# A minibinder against a nuclear pore complex protein

The starting design was a 73-residue minibinder whose three helices lay against a largely helical site on a nuclear pore complex protein from Onchocercidae. Nothing was measured at the bench: every structure and outcome here was computed.

Target sequence, possibly a single domain: MTVEQKEELRDLVIKIVDIFVEISRFSEVKHLQKIQRKLEPDFIADMSLMMIKLDESERAWKFLSLLLDEAKQGETATVSNERSPNYEILDLLMQEALNEGNWYNASCCLQIMALYSLSKNLKLEVDRISKHCNLTSIQRKILENFADIRE

Starting binder: MSRSRRRRRRRIIIRLFFRLLRSKHRRELDRLAKKFKRNQGQRDDPDPEEIAEELFKLIQFAFRQLRIVLRFL

Predicted complex (target, then binder):
Amino acid sequence: MTVEQKEELRDLVIKIVDIFVEISRFSEVKHLQKIQRKLEPDFIADMSLMMIKLDESERAWKFLSLLLDEAKQGETATVSNERSPNYEILDLLMQEALNEGNWYNASCCLQIMALYSLSKNLKLEVDRISKHCNLTSIQRKILENFADIRE
Amino acid sequence: MSRSRRRRRRRIIIRLFFRLLRSKHRRELDRLAKKFKRNQGQRDDPDPEEIAEELFKLIQFAFRQLRIVLRFL
């Protein structure tokens, strides 16, 4: 891919993500159910990874966090929708957070893995974060709570 | 399949992706996005829900193509 192609792709992805956010806000305010059901969790995860690869990491992590905002409201906690994120995508997102030692972004990936039942062993994911980030005991306990580890 | 054929196939797929998204699809996305922002402030004009549905369809089409491109990044 040429530098020009990469820049063109970046601009397109940012535009699409920004429009998606605007449509989602409009749909939520107006309670429009037709628009939002077919795109959401896998689109959000895939486009977040895309933006990281296009040097838009700050946008990517903000966009990814939308998956957790809906879960806090309880509206999608029982996700039976067809569009769950792929573990492979979340694994790559986790690796990007860990490469930077960013425990907060890694914790977002962990929470999403837990929410959608993507990881077979959340304890291993917590251990993975501990190896790459200097965690305080409080931070480690927070991660263990997200992974529902009772030790 | 040889490494040379695989690389050529990748280049062809990427080229077709940009040709498809550069042409009418990107211009229509831009046009509808501007129209959507304008109509959010209006109560009596064209239904912004209809515009939002069309934008959603364009985004879904782009997403299917972008998932393929993501494999090459």

The binder's first helix set Phe17 against target Leu9 and Leu12, and its second ran past target Lys15, Ile19 and Phe26. The third laid Leu55, Ile59, Phe63, Leu66 and Leu70 along a hydrophobic surface that included target Ile19, Phe43 and Met50.

Each step made one or two substitutions in the parent, the best design up to that point. Substitutions were carried forward only if they improved predicted binding.

## The third helix and its neighbours

The first step, E49T, shortened a third-helix glutamate that rested on target Leu32. Applied to the parent, it was predicted to be binding-neutral. Thr49 only grazed target Phe26 and Ile35, suggesting that the original contact contributed little.

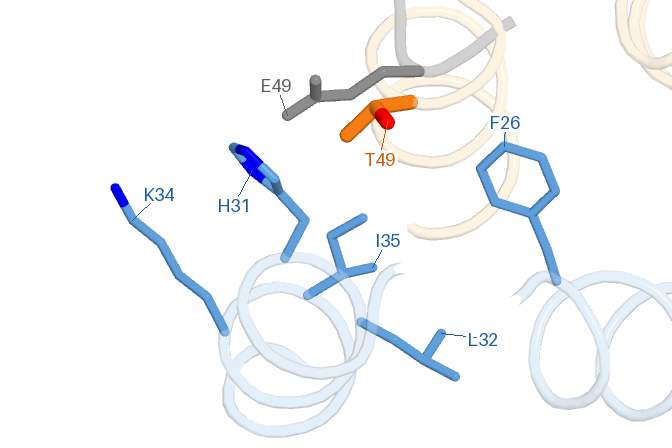
E49T, with the old side chain in gray, the new in orange, and target residues including Phe26, Leu32 and Ile35 in blue. The close-ups each come from a single predicted structure, whose polar contacts are dashed; the text goes by what most predictions agree on, which may be fewer bonds.

Consider L55R, at a third-helix leucine packed against target Ile19 and Ile23. Relative to the parent, predicted affinity fell sharply. Arg55 kept only Ile23, and binder Leu29 also lost hold of Ile19. A charged group was probably a poor match for this nonpolar patch.

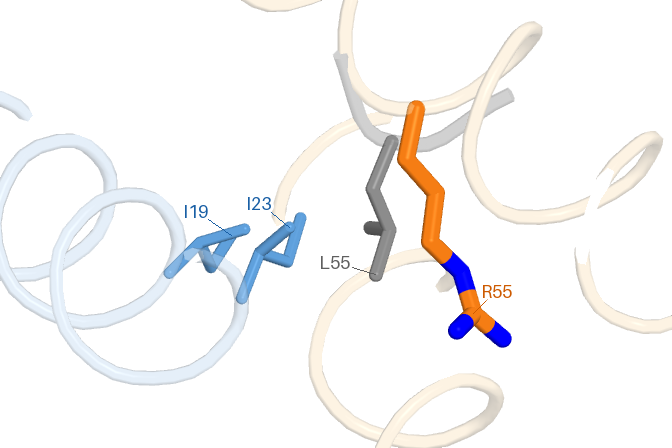
L55R beside target Ile19 and Ile23.

F18I replaced a first-helix ring lying across target Gln5, Glu8 and Leu9. Predicted binding afterwards was weaker. Ile18 barely reached Gln5, so the smaller, branched side chain apparently could not cover the same surface.

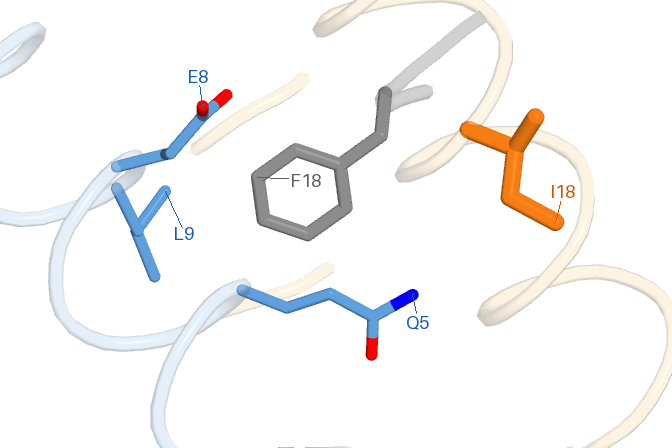
F18I with target Gln5, Glu8 and Leu9.

R26V removed a second-helix arginine whose positive charge sat near target Lys15. The substitution was predicted to favor binding, and this variant became the parent. Val26 brushed target Leu12, while the salt bridges from binder Arg22 and Lys37 to target Glu8 and Glu22 disappeared. Relief of charge repulsion plausibly outweighed those losses.

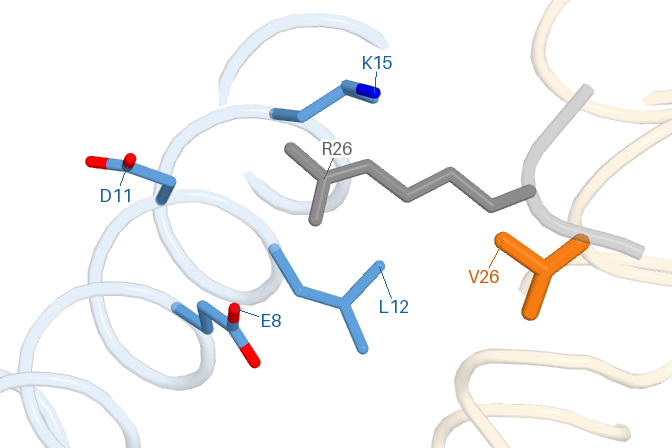
R26V near target Leu12 and Lys15.

## Along the third helix and its flanks

Next came E49T with F63H. In the new parent, Glu49 touched target Leu32 and Lys34, while Phe63 lay against target Asp42, Phe43, Asp46 and Met47. Predicted affinity was neither raised nor lowered. Thr49 retained Leu32, and His63 gave up Met47 but formed a hydrogen bond to Asp46, perhaps an even trade.

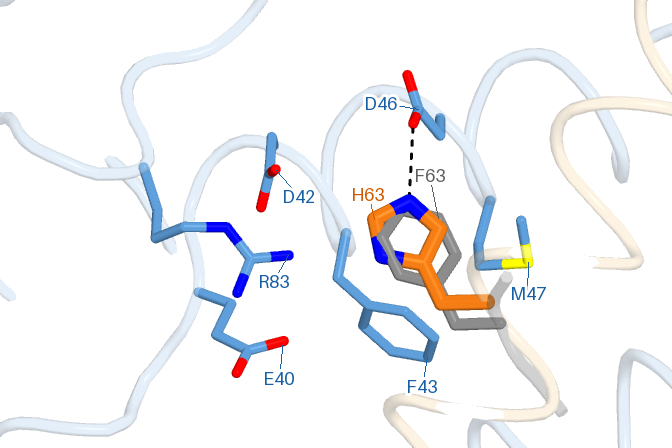
F63H among target Asp42, Phe43, Asp46 and Met47.

E49V put a small hydrophobic residue in place of the glutamate beside target Leu32 and Lys34. Modelled binding stayed about the same. Val49 met target Phe26 and Leu32, but this more nonpolar pairing brought no evident benefit.

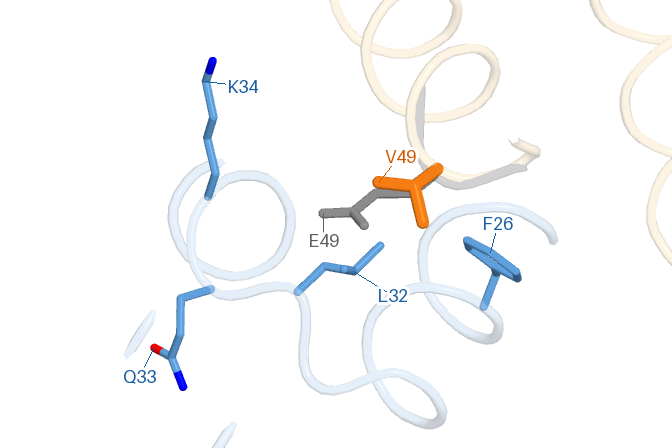
E49V with target Phe26, Leu32 and Lys34.

F36L and R67Y together changed a second-helix ring on target Ile23 and Phe26 and an arginine that formed salt bridges with target Asp42 and Asp46. Applied to the parent, the pair was predicted to disfavor binding strongly. The binder could not be placed reliably, so no new contacts could be read. Losing the salt bridges was a plausible cause, though neither substitution was tested alone.

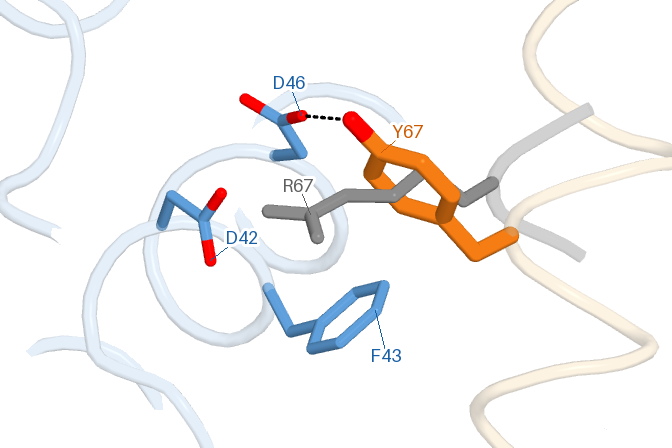
R67Y with target Asp42, Phe43 and Asp46.

Take Q60A, which trimmed a glutamine in only marginal contact with target Glu40. Computed affinity was essentially unchanged. Ala60 just skimmed target Leu39, consistent with a position that bore little of the interface.

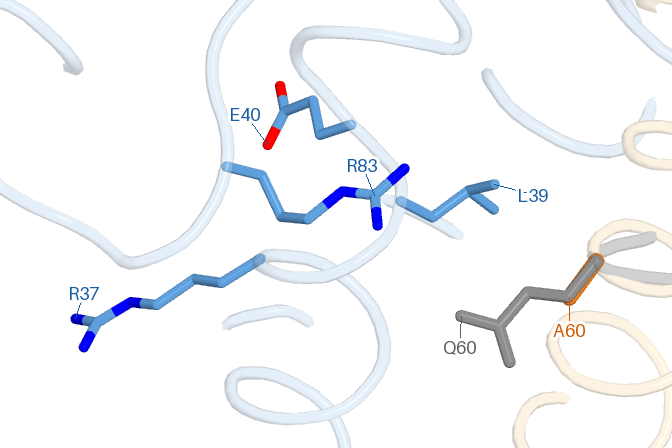
Q60A near target Leu39 and Glu40.

F63V and L70Q altered the ring on target Asp42, Phe43, Asp46 and Met47 and the leucine on target Asp46, Leu49, Met50 and Lys53. Binding after this step was predicted to be weaker. Val63 kept only Phe43, and Gln70 only Met50. Thinner packing probably explained the decline, but its share at each position remained unknown.

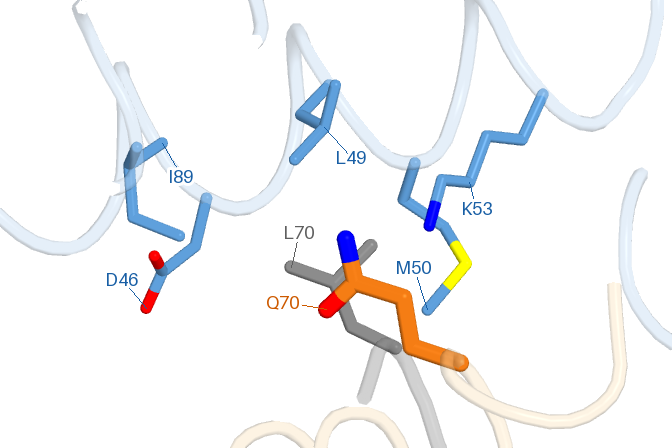
L70Q with target Asp46, Leu49, Met50 and Lys53.

## Around the target's Phe20 and Phe43

Consider L29M with I59W. Binder Leu29 rested on target Ile19, and binder Ile59 nestled among target Ile16, Ile19, Phe20 and Phe43. Predicted affinity dropped far below the parent's. Met29 shifted to Ile16, while Trp59 met target Phe20, Glu40 and Phe43, leaving neither on Ile19. The indole may have been too bulky for the pocket, although the methionine could also have contributed.

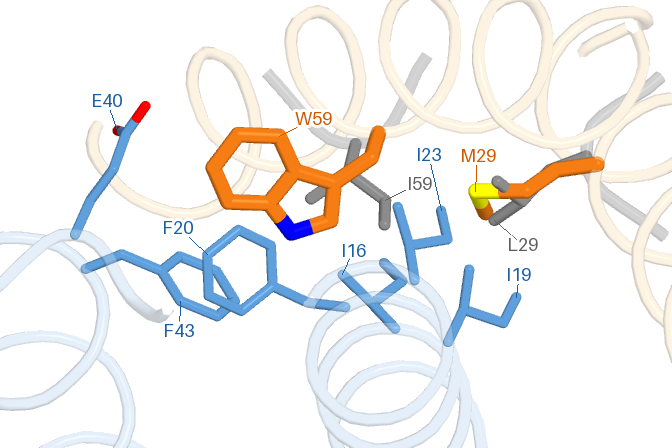
I59W and L29M with target Ile16, Ile19, Phe20 and Phe43.

P48F and I59M replaced a third-helix proline on target Phe26 and the same nestled isoleucine. Modelled binding was weaker. Phe48 lay on target Leu32 instead, and Met59 held target Ile19 and Phe20 but lost Ile16 and Phe43. Both new residues were hydrophobic, so shape seemed the likelier problem, at either position or both.

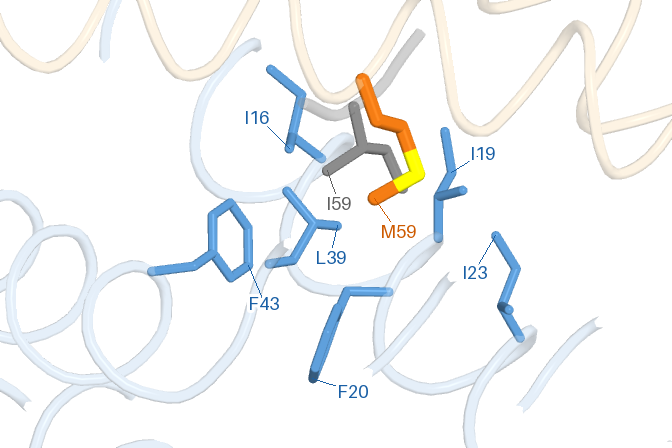
I59M among target Ile16, Ile19, Phe20 and Phe43.

F63H then appeared alone, again changing the ring against target Asp42, Phe43, Asp46 and Met47. It was predicted to be neutral for binding. His63 once more exchanged the Met47 contact for a hydrogen bond to Asp46, suggesting that a polar ring could serve where hydrophobic and acidic surfaces met.

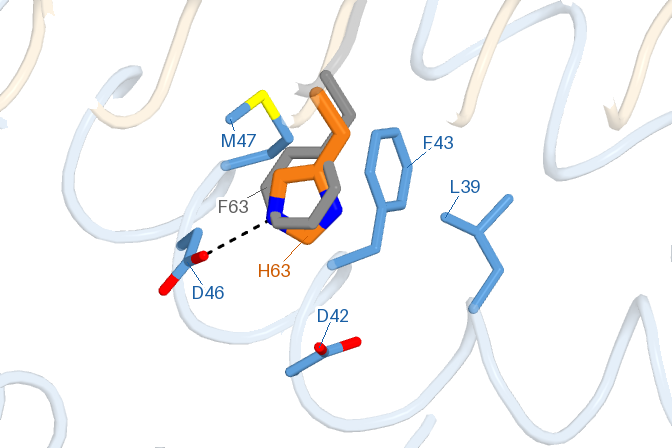
F63H beside target Asp42, Phe43, Asp46 and Met47.

E53D took one methylene from a glutamate leaning on target Lys34. Relative to the parent, expected affinity neither rose nor fell. Asp53 kept the charge but made only glancing contact with target Lys34 and Ile35, so close packing here appeared dispensable.

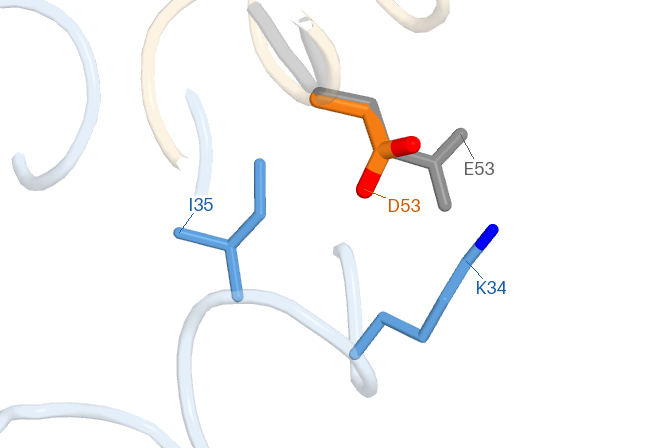
E53D near target Lys34 and Ile35.

D30Q and F56D replaced an aspartate salt-bridged to target Lys15 and a ring touching target Phe20, Ile23 and Glu40. Predicted binding was about the same. Gln30 grazed target Leu12 and Lys15, while Asp56 met target Ile35 and brought its negative charge near Glu40. Binder Ile59 picked up Ile23, but the contacts did not really explain this tolerance.

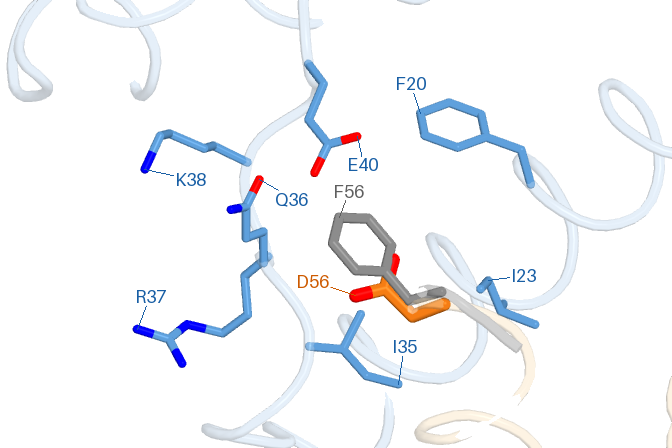
F56D with target Phe20, Ile23, Ile35 and Glu40.

## The two ends of the third helix

E49I returned to the glutamate on target Leu32 and Lys34. Applied to the parent, it was computed to be binding-neutral. Like valine, Ile49 packed against target Phe26 and Leu32, reinforcing the impression of a permissive edge position.

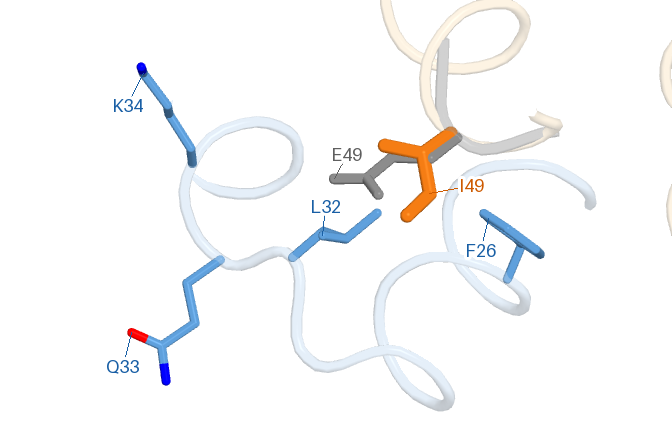
E49I beside target Phe26, Leu32 and Lys34.

Now take F36L with L70V, shrinking the ring on target Ile23 and Phe26 and the leucine on target Asp46, Leu49, Met50 and Lys53. Predicted affinity was lowered. Leu36 preserved both contacts, whereas Val70 reached only Met50. That pointed toward lost reach at position 70, without isolating it.

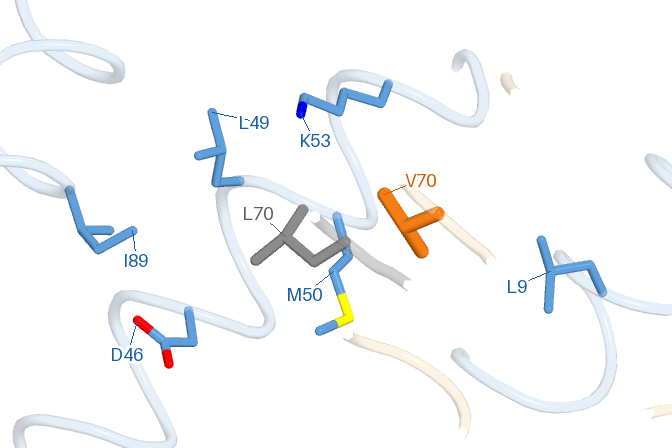
L70V with target Asp46, Leu49, Met50 and Lys53.

V69I and L73M changed a valine on target Met50 and the terminal leucine on target Leu9, Met50 and Lys53. Predicted binding was stronger, and both substitutions entered the parent. Ile69 stayed on Met50, while Met73 lay against target Lys53 and Leu54. Binder Ile13 and Ile14 also gained contacts with target Met1 and Gln5, respectively. The pair may have seated this end more snugly, though neither could be credited alone.

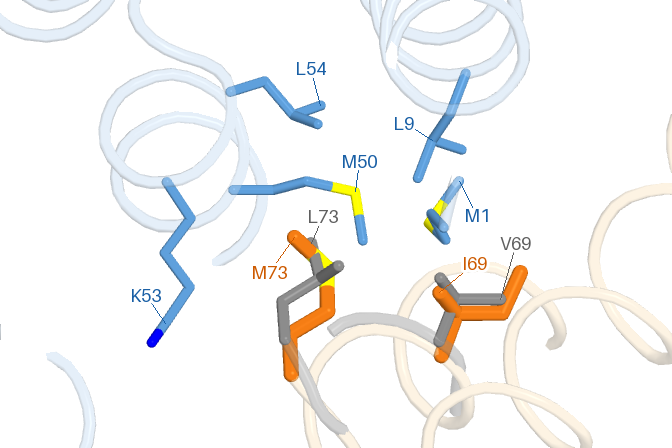
V69I and L73M near target Met50, Lys53 and Leu54.

## The second helix over the target's Ile19

L29Q put a polar amide in place of the leucine on target Ile19. It was predicted to disfavor binding heavily. No trustworthy arrangement of the complex emerged, so the explanation remained tentative: glutamine probably made a poor cover for that hydrophobic side chain.

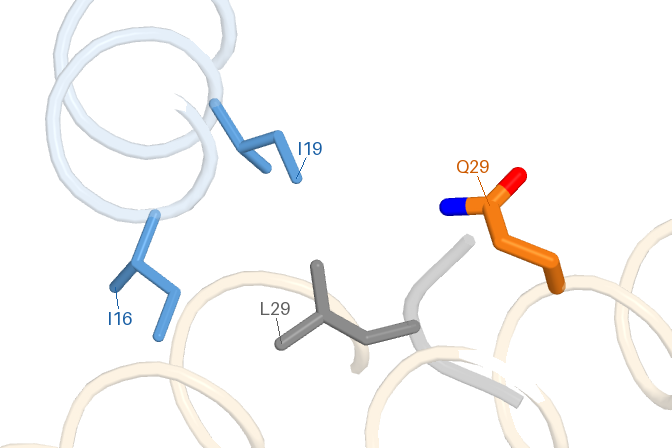
L29Q, laid onto the parent's pose, with target Ile16 and Ile19.

Consider A33Q, one helical turn along, where alanine also touched target Ile19. Predicted affinity stayed level with the parent's. Gln33 maintained that contact, perhaps packing through its methylenes while its amide faced solvent.

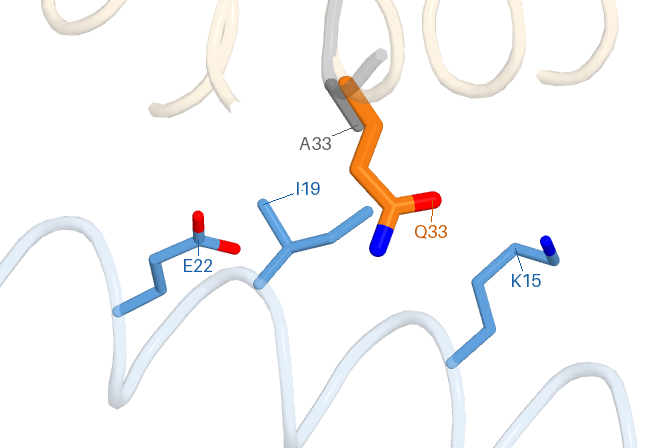
A33Q with target Lys15, Ile19 and Glu22.

## The interface as a whole

The best design carried R26V, V69I and L73M, and its predicted binding was far better than that of the starting design.

Final binder: MSRSRRRRRRRIIIRLFFRLLRSKHVRELDRLAKKFKRNQGQRDDPDPEEIAEELFKLIQFAFRQLRIILRFM

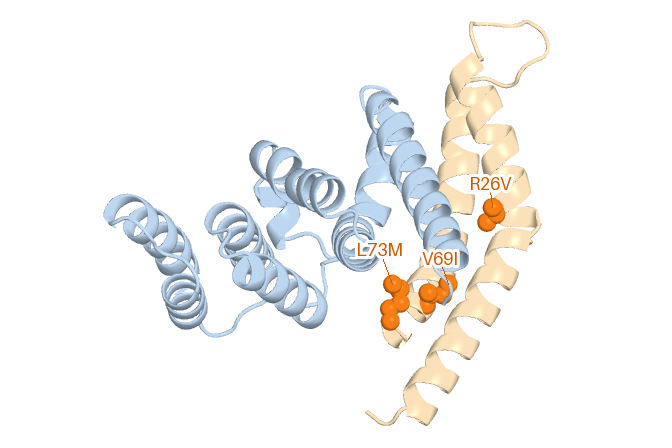
The final complex, with the target in pale blue, the binder in pale orange, and the side chains from R26V, V69I and L73M as orange spheres.

The predictions favored a binder that covered the target's hydrophobic surface with closely fitting nonpolar side chains: Leu29, Leu55 and Ile59 around target Ile19, and Leu70 beside target Met50, supported by Ile69 and Met73 together. They also preferred phenylalanine to isoleucine at binder position 18, and uncharged valine to arginine at 26. Position 63 accepted either a phenylalanine or a histidine ring. Binder Phe17 and Leu66 packed against the target but were never varied, while positions 30, 33, 49, 53, 56 and 60 tolerated the substitutions tried.

The predictions argued against a positive charge near target Lys15, and against polar or charged replacements for binder Leu29 and Leu55. Less certainly, because the evidence came from paired substitutions, they discouraged reshaping binder Ile59, making Leu70 shorter or polar, and removing Arg67 from its partners on the target, Asp42 and Asp46.